# Mutating an antibody Fv against an archease domain-containing protein

The target was an archease domain-containing protein from Streptosporangiales, and the sequence may cover just one domain of it.

Target sequence: MVSSGYRAIPRAAGLVVEAWGDSREECLAEAVRAVVDSFAEIGDAVPDGSVEFALAVRDDDALLLTVLDEVIDQIQVEERVPVDVSIDEGTGIAMGEFEIRLATVPLEAVREVGALPEAVQPAGSWFRRESGVWRAHALIEV

Starting antibody Fv: VH: DVQLQESGPSLVKPSQTLSLTCSVTGDSKYSRFLSWIRKFPGNRLEYMGYVHRFGVAVYNPSLKSRISITRDTSKNQYYLDLNSVTTEDTATYYCANKSLRYWGQGTLVTVSA VL: DIVLTQSPATLSVTPGNSVSLSCRASQSIMVYLHWYQQKSHESPRLLIKYSSTPESGIPSRFRGRGRGTRFRLSINSVETEDFGMYFCQQRSRAPWTFGGGTKLEIK

Predicted starting complex, target first:
């Protein structure tokens, strides 16, 4: 039985990403995968880069938006594609702190099969736990 | 392309708050995140932190108790506040995009009694 | 924190000769090492990103190489406009850090 997943729904002006999972981390990772898979086939590319950073966010919507913006920045500005995502809640000093790790490959190492994501829209995007399942919904400009 | 320009006072007294503004024009994809960097006398560079356009900031731990990086979305301006400064905070302060490809011209801030 | 150690601290060279600058990281940063040039009274300028990829508009005489913990910047046939400070910078693990710099000077 599948406990996590995603789908990406093309629209006239962009992409609707939906993701779900049994945990915050799984769901967020699926949302990232949805964005990446909308434009790229990773194939056999092996990560040659890693980026680690910590975020302090007020709520889960902000977590989703900020992580997706980091992913889009990697693609658009750094010309690298995140292929693995790890999200851990921080050391527990303060609630809402997360440690994010992205494993990346060069954009030139993937096959582009769709339009590159440009931005995440804050309006209409959300991330929350519903009936025991984490769900994410994001509007992506392409 | 994006253009960045720092502004603020060039002289600050010890124990006060150093406050700087970065004004941003141009392609918004390069200002999704905005960084502050400083260069001390003796050519040592220190990355201070960045702020996401949604207001989420990531700070150098060495500064975390004294630093605030914020944004005014209506003015496309970013701010650095550094509290409780000492003469050791004398430096040239730069704003830059997150990838450090685009830099402002820098502003020298001297902390002196 | 990841420490970047640059060597030499100062490198004197006659224009037309070639030089190589070193940056060593205290732990692996894979390819997340960038090189900057800063001339007097100017802002830093990105030269090489991700160890070996030149930034748009950078002359071909600038070349970067390395991965893991050992990185080099080479300048073939140094020109008079190349003199100044050179910094390496990592963005693999926060806090992001710079090396101490190499001053490239005439003679």
């Amino acid at each position: 039985m599948v406990s996590s997943g995603y789908r990406a729904i093309p629209r006239a002006a962009g992409l609707v990403v939906e993701a779900w999972g049994d945990s915050r981390e799984e769901c967020l990772a699926e949302a990232v995968r949805a964005v990446v898979d909308s434009f790229a086939e990773i194939g056999d590319a092996v990560p040659d880069g890693s980026v680690e950073f910590a975020l302090a966010v007020r709520d889960d919507d902000a977590l989703l938006l900020t992580v997706l913006d980091e992913v889009i920045d990697q693609i658009q500005v750094e010309e690298r594609v995140p292929v693995d995502v790890s999200i851990d809640e921080g050391t527990g000093i303060a609630m809402g702190e997360f440690e994010i790790r992205l494993a990346t490959v060069p954009l030139e190492a993937v096959r582009e099969v769709g339009a590159l994501p440009e931005a995440v829209q804050p309006a209409g995007s959300w991330f929350r736990r519903e009936s025991g399942v984490w769900r994410a919904h994001a509007l992506i400009e392409v | 392309d994006v253009q960045l320009q720092e502004s603020g006072p060039s002289l600050v007294k010890p124990s006060q708050t150093l406050s700087l503004t970065c004004s941003v024009t141009g392609d918004s994809k390069y200002s999704r995140f905005l960084s502050w960097i400083r260069k001390f006398p003796g050519n040592r560079l220190e990355y201070m932190g960045y702020v996401h356009r949604f207001g989420v900031a990531v700070y150098n731990p060495s500064l975390k108790s004294r630093i605030s990086i914020t944004r005014d979305t209506s003015k496309n301006q970013y701010y650095l506040d550094l509290n409780s400064v000492t003469t050791e905070d004398t430096a040239t302060y730069y704003c830059a995009n997150k990838s450090l490809r685009y830099w402002g011209q820098g502003t020298l801030v001297t902390v002196s009694a | 924190d990841i420490v970047l150690t640059q060597s030499p601290a100062t490198l004197s060279v006659t224009p037309g000769n070639s030089v190589s600058l070193s940056c060593r990281a205290s732990q692996s940063i894979m390819v997340y090492l960038h090189w900057y040039q800063q001339k007097s009274h100017e802002s830093p300028r990105l030269l090489i990103k991700y160890s070996s990829t030149p930034e748009s508009g950078i002359p071909s005489r600038f070349r970067g190489r390395g991965r893991g913990t050992r990185f080099r910047l080479s300048i073939n046939s140094v020109e008079t406009e190349d003199f100044g400070m050179y910094f390496c910078q990592q963005r693999s693990r926060a806090p992001w850090t710079f090396g101490g710099g190499t001053k490239l000077e005439i003679k």

Residues are numbered sequentially along each chain, with no antibody numbering scheme. Antibody residues are marked heavy or light. All structures and outcomes below were computed, and none was confirmed by experiment.

The site had two main parts. The heavy chain covered an acidic target helix carrying Asp69, Glu70 and Asp73, along with nearby nonpolar residues. The light chain lay along the target strand running from Asp48 through Glu52 and also reached the target's Glu78 and Arg80. Each variant was built on, and compared with, the best design so far, called the reference.

## Heavy Y50W + light S92D

Heavy Tyr50, in CDR-H2, hydrogen-bonded to target Glu70. Light Ser92, in CDR-L3, bonded to the backbone of target Ser50 and paired backbone to backbone with target Glu52. The variant ranked about level with the starting design, which remained the reference.

The tryptophan gave up the Glu70 bond and rested against target Phe53 and Leu55. The aspartate hydrogen-bonded to Ser50 but lost the backbone links. New nonpolar contact may have offset lost polar bonds, though neither mutation was tried alone.

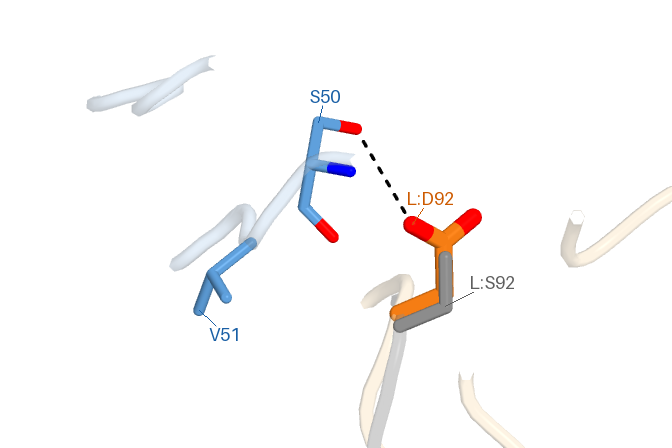
Light S92D beside target Ser50 and Val51, with the old side chain gray, the new one orange and target residues blue. Throughout, dashed lines are the polar contacts of just the one model drawn; some don't hold up in repeat predictions, and the text doesn't count them.

## Light T53K + light R93K

Light Thr53, in CDR-L2, had no consistent contact with the target, while light Arg93, in CDR-L3, formed a salt bridge with target Glu52. This variant was predicted to bind more tightly and became the reference.

Light Lys53 formed a salt bridge with target Glu79, while light Lys93 touched Glu52 without one. Light Val31 also gained a backbone hydrogen bond with target Asp48. An added positive charge near an acidic surface plausibly helped, but the gain cannot be assigned to either mutation.

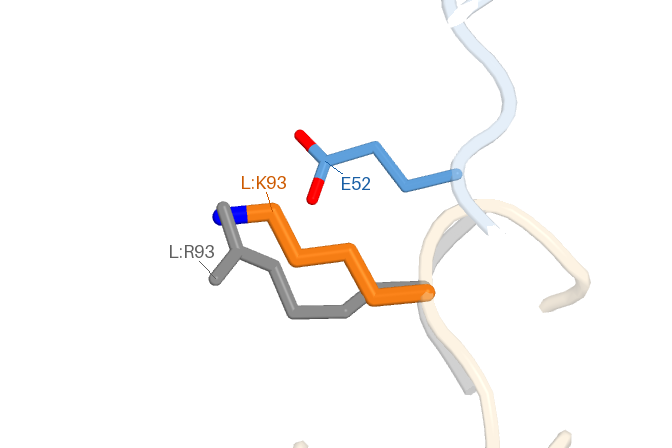
Light R93K beside target Glu52.

## Light V31N

Light Val31, in CDR-L1, sat against target Asp48, their backbones hydrogen-bonded. With asparagine there, the design ranked lower, and valine was kept.

The asparagine only grazed target Asp48, Gly49 and Arg80, and the backbone bond disappeared. Valine's branched side chain favors an extended backbone, so it may have held the loop in shape for pairing with the strand.

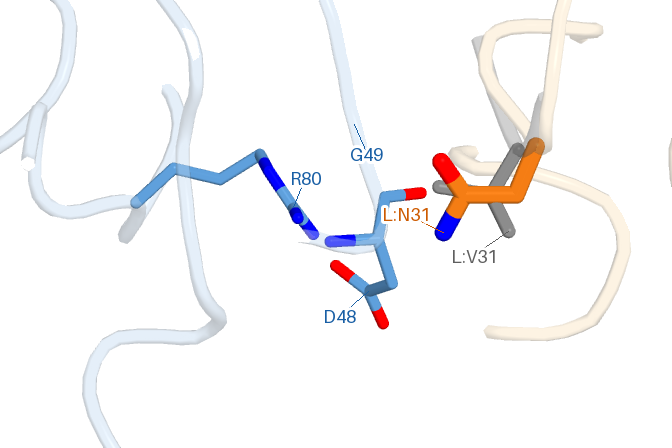
Light V31N near target Asp48, Gly49 and Arg80.

## Heavy H52R

Heavy His52, in CDR-H2, lay against target Thr66 and Asp69 and hydrogen-bonded to the latter. Arginine was predicted to destabilize the complex and was not kept.

It touched target Phe53 and Thr66 but lost Asp69 and formed no salt bridge, despite the acids nearby. Heavy Arg32 also lost its bridge to target Asp73. A complementary charge needs suitable geometry, which this long side chain apparently did not find.

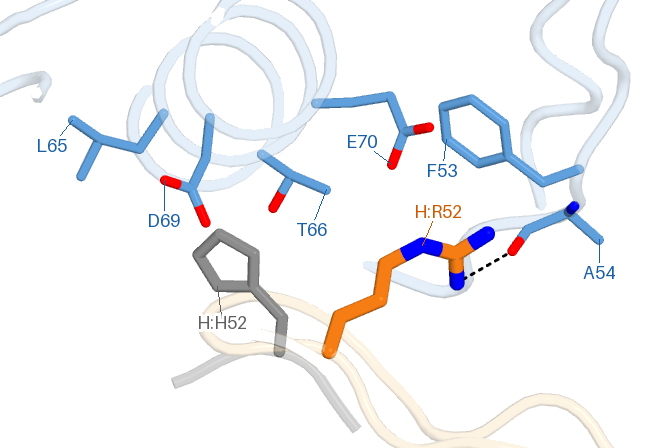
Heavy H52R among target Phe53, Thr66, Asp69 and Glu70.

## Heavy K29E + heavy F33Y

In CDR-H1, heavy Lys29 touched target Gln76 and Val77, and heavy Phe33 lay across target Asp69, Glu70 and Asp73. Predicted binding hardly changed, so the reference stood.

The glutamate made little contact, while the tyrosine added hydrogen bonds to Asp69 and stayed against Asp73. Salt bridges from heavy Arg32 to target Asp73 and from light Arg91 to target Glu78 were lost. Gains and losses may have cancelled.

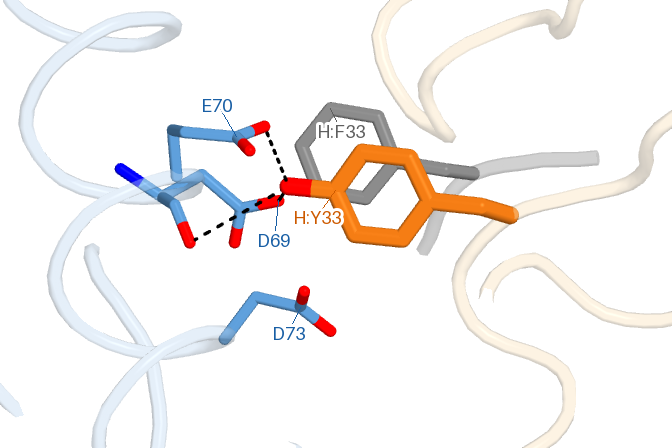
Heavy F33Y beside target Asp69, Glu70 and Asp73.

## Heavy Y50F

This mutation removed the hydroxyl from heavy Tyr50, a hydrogen-bond partner of target Glu70. The variant ranked about the same, and tyrosine stayed.

Phenylalanine made no lasting contact with the target. The bond therefore seemed to contribute little, perhaps because heavy Lys98 also engaged Glu70.

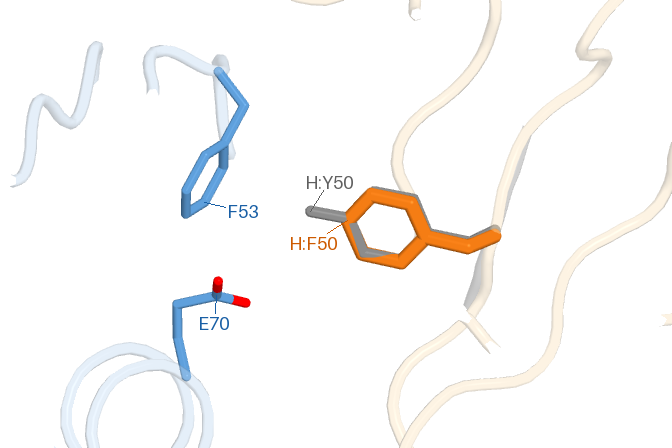
Heavy Y50F near target Phe53 and Glu70.

## Heavy K98R

Heavy Lys98, in CDR-H3, formed salt bridges with target Glu70 and Asp73. The arginine variant was predicted to bind more weakly and was set aside.

Arginine bridged only to Glu70, and heavy Arg53 lost its hydrogen bond to the backbone of target Val120. Lysine's compact charged tip probably fitted between the acids better than arginine's broad, flat one.

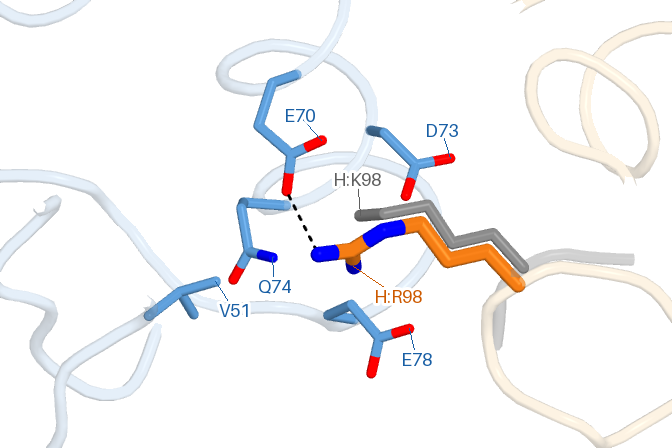
Heavy K98R among target Glu70, Asp73, Gln74 and Glu78.

## Heavy F33V

The ring of heavy Phe33 covered target Asp69, Glu70 and Asp73. Shrinking it to valine left the ranking essentially unchanged, and the reference was retained.

Valine only brushed Asp69, but heavy His52 gained contact and a hydrogen bond with Glu70. That neighbor may have compensated for the missing ring.

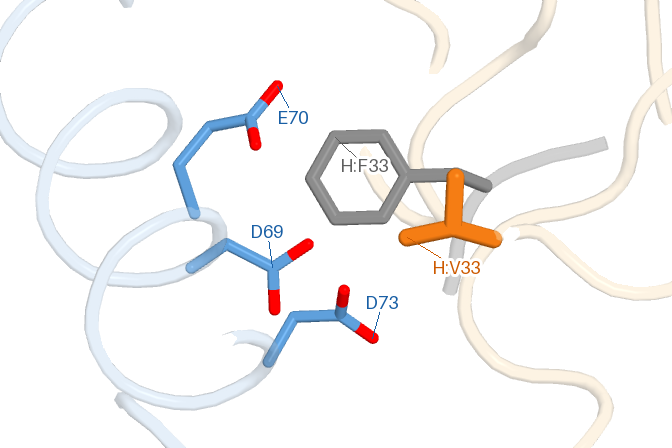
Heavy F33V beside target Asp69, Glu70 and Asp73.

## Heavy H52L + light M30L

Heavy His52 contacted target Thr66 and Asp69, while light Met30, in CDR-L1, lay along target Asp48, Gly49 and Ser50. Together the leucines ranked lower and were dropped.

Heavy Leu52 kept only Thr66, and light Leu30 kept Asp48 and Gly49. Leucine's side chain cannot hydrogen-bond to the acidic helix, a plausible cost at heavy position 52, although this pair did not separate the mutations.

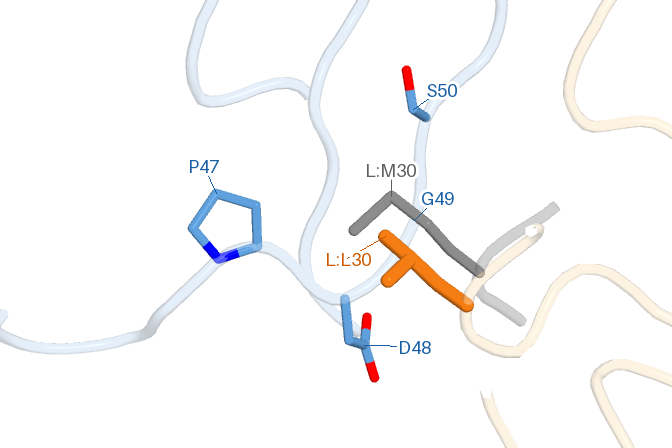
Light M30L along target Pro47, Asp48, Gly49 and Ser50.

## Light S92T

Light Ser92 hydrogen-bonded to the target backbone at Ser50 and Glu52. Threonine made no appreciable difference to predicted binding, so serine remained.

The same bonds persisted. Threonine retains a hydroxyl, and its extra methyl group was apparently tolerated without adding anything useful.

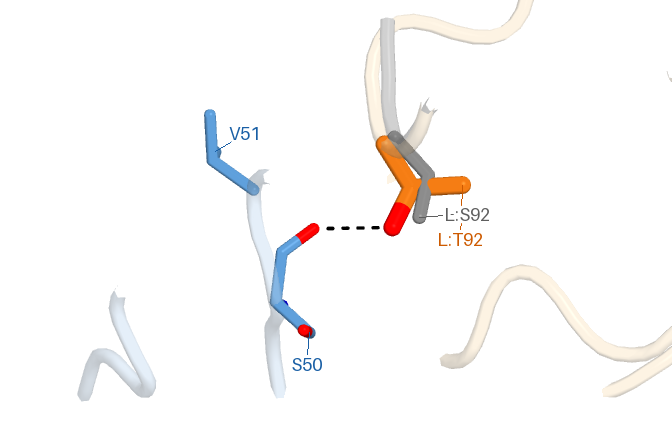
Light S92T beside target Ser50 and Val51.

## Heavy H52Y

Heavy His52 still rested on target Thr66 and Asp69, with a hydrogen bond to Asp69. Tyrosine was predicted to stabilize the complex greatly, and this variant became the reference.

Heavy Tyr52 nestled against target Leu55, Thr66 and Glu70 and hydrogen-bonded to Glu70. Heavy Lys29 gained a bond to the backbone of target Gln76. Tyrosine probably suited this spot because its ring reached a nonpolar patch while its hydroxyl could engage an acid, a combination that histidine, arginine and leucine had not achieved. Heavy Arg32 lost its bridge to target Asp73 here, as it had with arginine and leucine, so that loss alone could not explain their lower rankings.

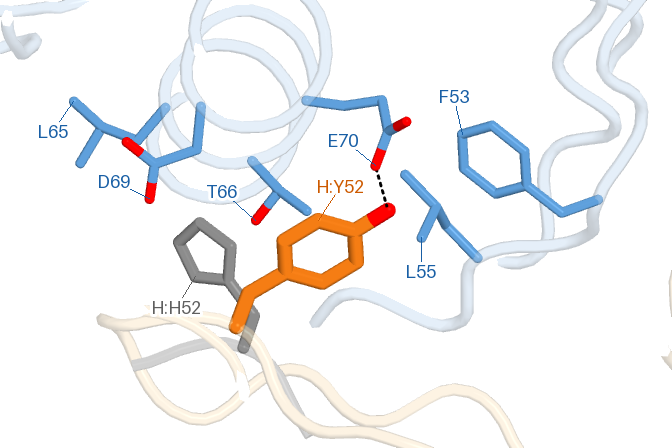
Heavy H52Y among target Leu55, Thr66, Asp69 and Glu70.

## Light M30Y + light K93H

Light Met30 now touched target Asp48 and Gly49, and light Lys93 touched target Glu52. This variant ranked far lower and was discarded.

Both new side chains kept those contacts, and the tyrosine added target Ser50, but light Val31 lost its backbone bond with Asp48. The bulky ring may have shifted the loop, or the mostly uncharged histidine may have weakened attraction to Glu52. The contacts did not fully explain so large a drop.

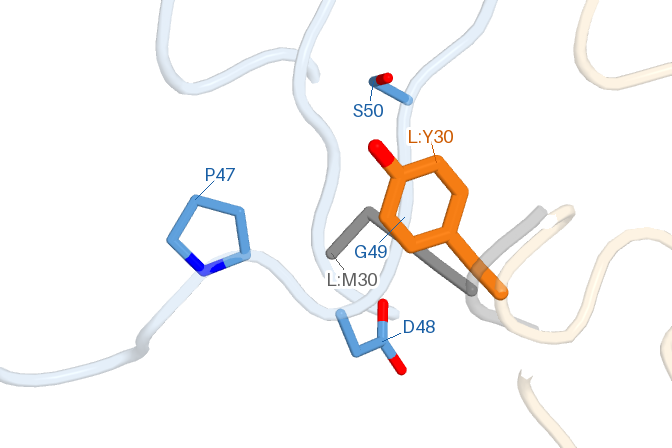
Light M30Y along target Pro47, Asp48, Gly49 and Ser50.

## Light M30L + light Y32D

Light Met30 lay against target Asp48 and Gly49. Light Tyr32, also in CDR-L1, touched target Gly49, Ser50, Val51 and Arg80 and hydrogen-bonded to Arg80 and Thr104. The pair ranked about level with the reference and was not adopted.

Leucine kept methionine's contacts and added Ser50, whereas aspartate merely skimmed Ser50. The contacts did not reveal why losing the tyrosine cost so little.

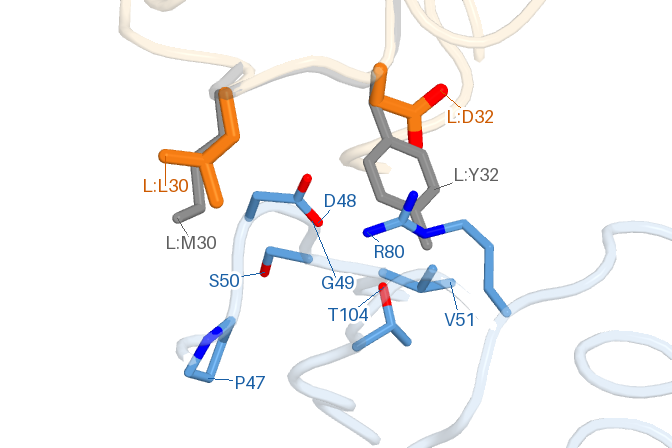
Light M30L + light Y32D near target Asp48, Gly49, Ser50, Arg80 and Thr104.

## Light Y32D

Light Tyr32, which contacted the target's Gly49 to Val51 stretch, Arg80 and Thr104, was next replaced alone. Predicted binding was again much the same, and the reference held.

Aspartate still scarcely reached target Ser50, though light Ser92 gained a hydrogen bond to that residue. Light Leu30 had evidently not been masking a penalty, and the tyrosine seemed less important than its broad contact suggested.

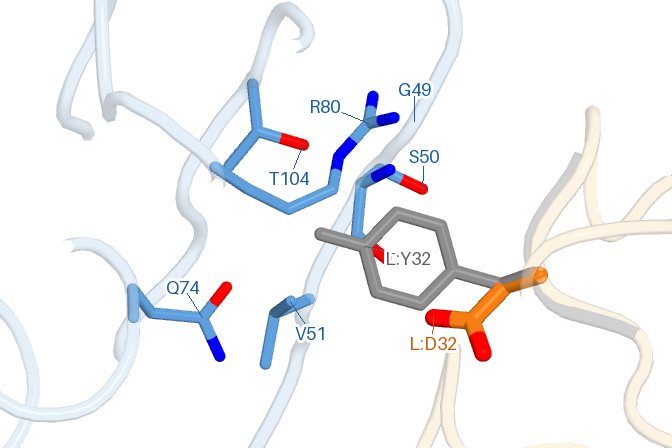
Light Y32D near target Gly49, Ser50, Val51, Arg80 and Thr104.

## The resulting design

The best design carried heavy H52Y + light T53K + light R93K. It ranked far higher than the start, and its interface was predicted with confidence.

Final sequences: VH: DVQLQESGPSLVKPSQTLSLTCSVTGDSKYSRFLSWIRKFPGNRLEYMGYVYRFGVAVYNPSLKSRISITRDTSKNQYYLDLNSVTTEDTATYYCANKSLRYWGQGTLVTVSA VL: DIVLTQSPATLSVTPGNSVSLSCRASQSIMVYLHWYQQKSHESPRLLIKYSSKPESGIPSRFRGRGRGTRFRLSINSVETEDFGMYFCQQRSKAPWTFGGGTKLEIK

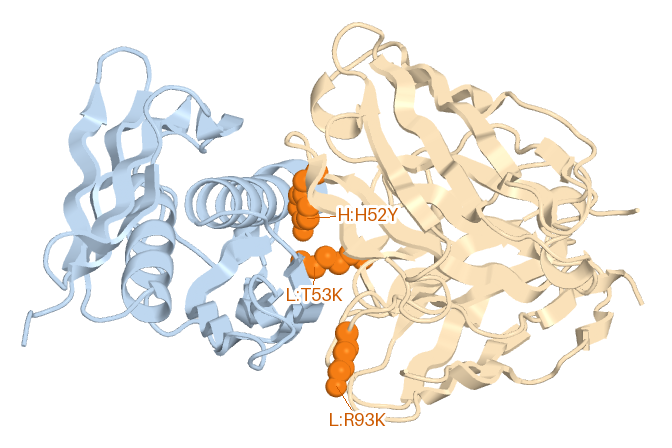
The whole final complex, with the target pale blue, the antibody pale orange and side chains that differ from the start as orange spheres.

## What this target wants from a binder

On the acidic helix, the predictions favored tyrosine at heavy 52, spanning target Leu55, Thr66 and Glu70, and lysine at heavy 98, bridging target Glu70 and Asp73. Along the strand, they favored valine at light 31, with its backbone paired to target Asp48. Lysines at light 53 and 93 were favored as a pair. Light Lys53 bridged to target Glu108 in the final model, having earlier reached Glu79, so its charge may matter more than its exact partner.

Heavy 33 and 50 and light 32 and 92 tolerated the substitutions tried, without predicted gain. The changes to avoid were arginine at heavy 52 or 98, asparagine at light 31, heavy H52L + light M30L, and especially light M30Y + light K93H. Overall, the predictions favored side chains shaped to reach the target's acids while preserving backbone pairing at Asp48, and extra charge or bulk alone was no guarantee of improvement.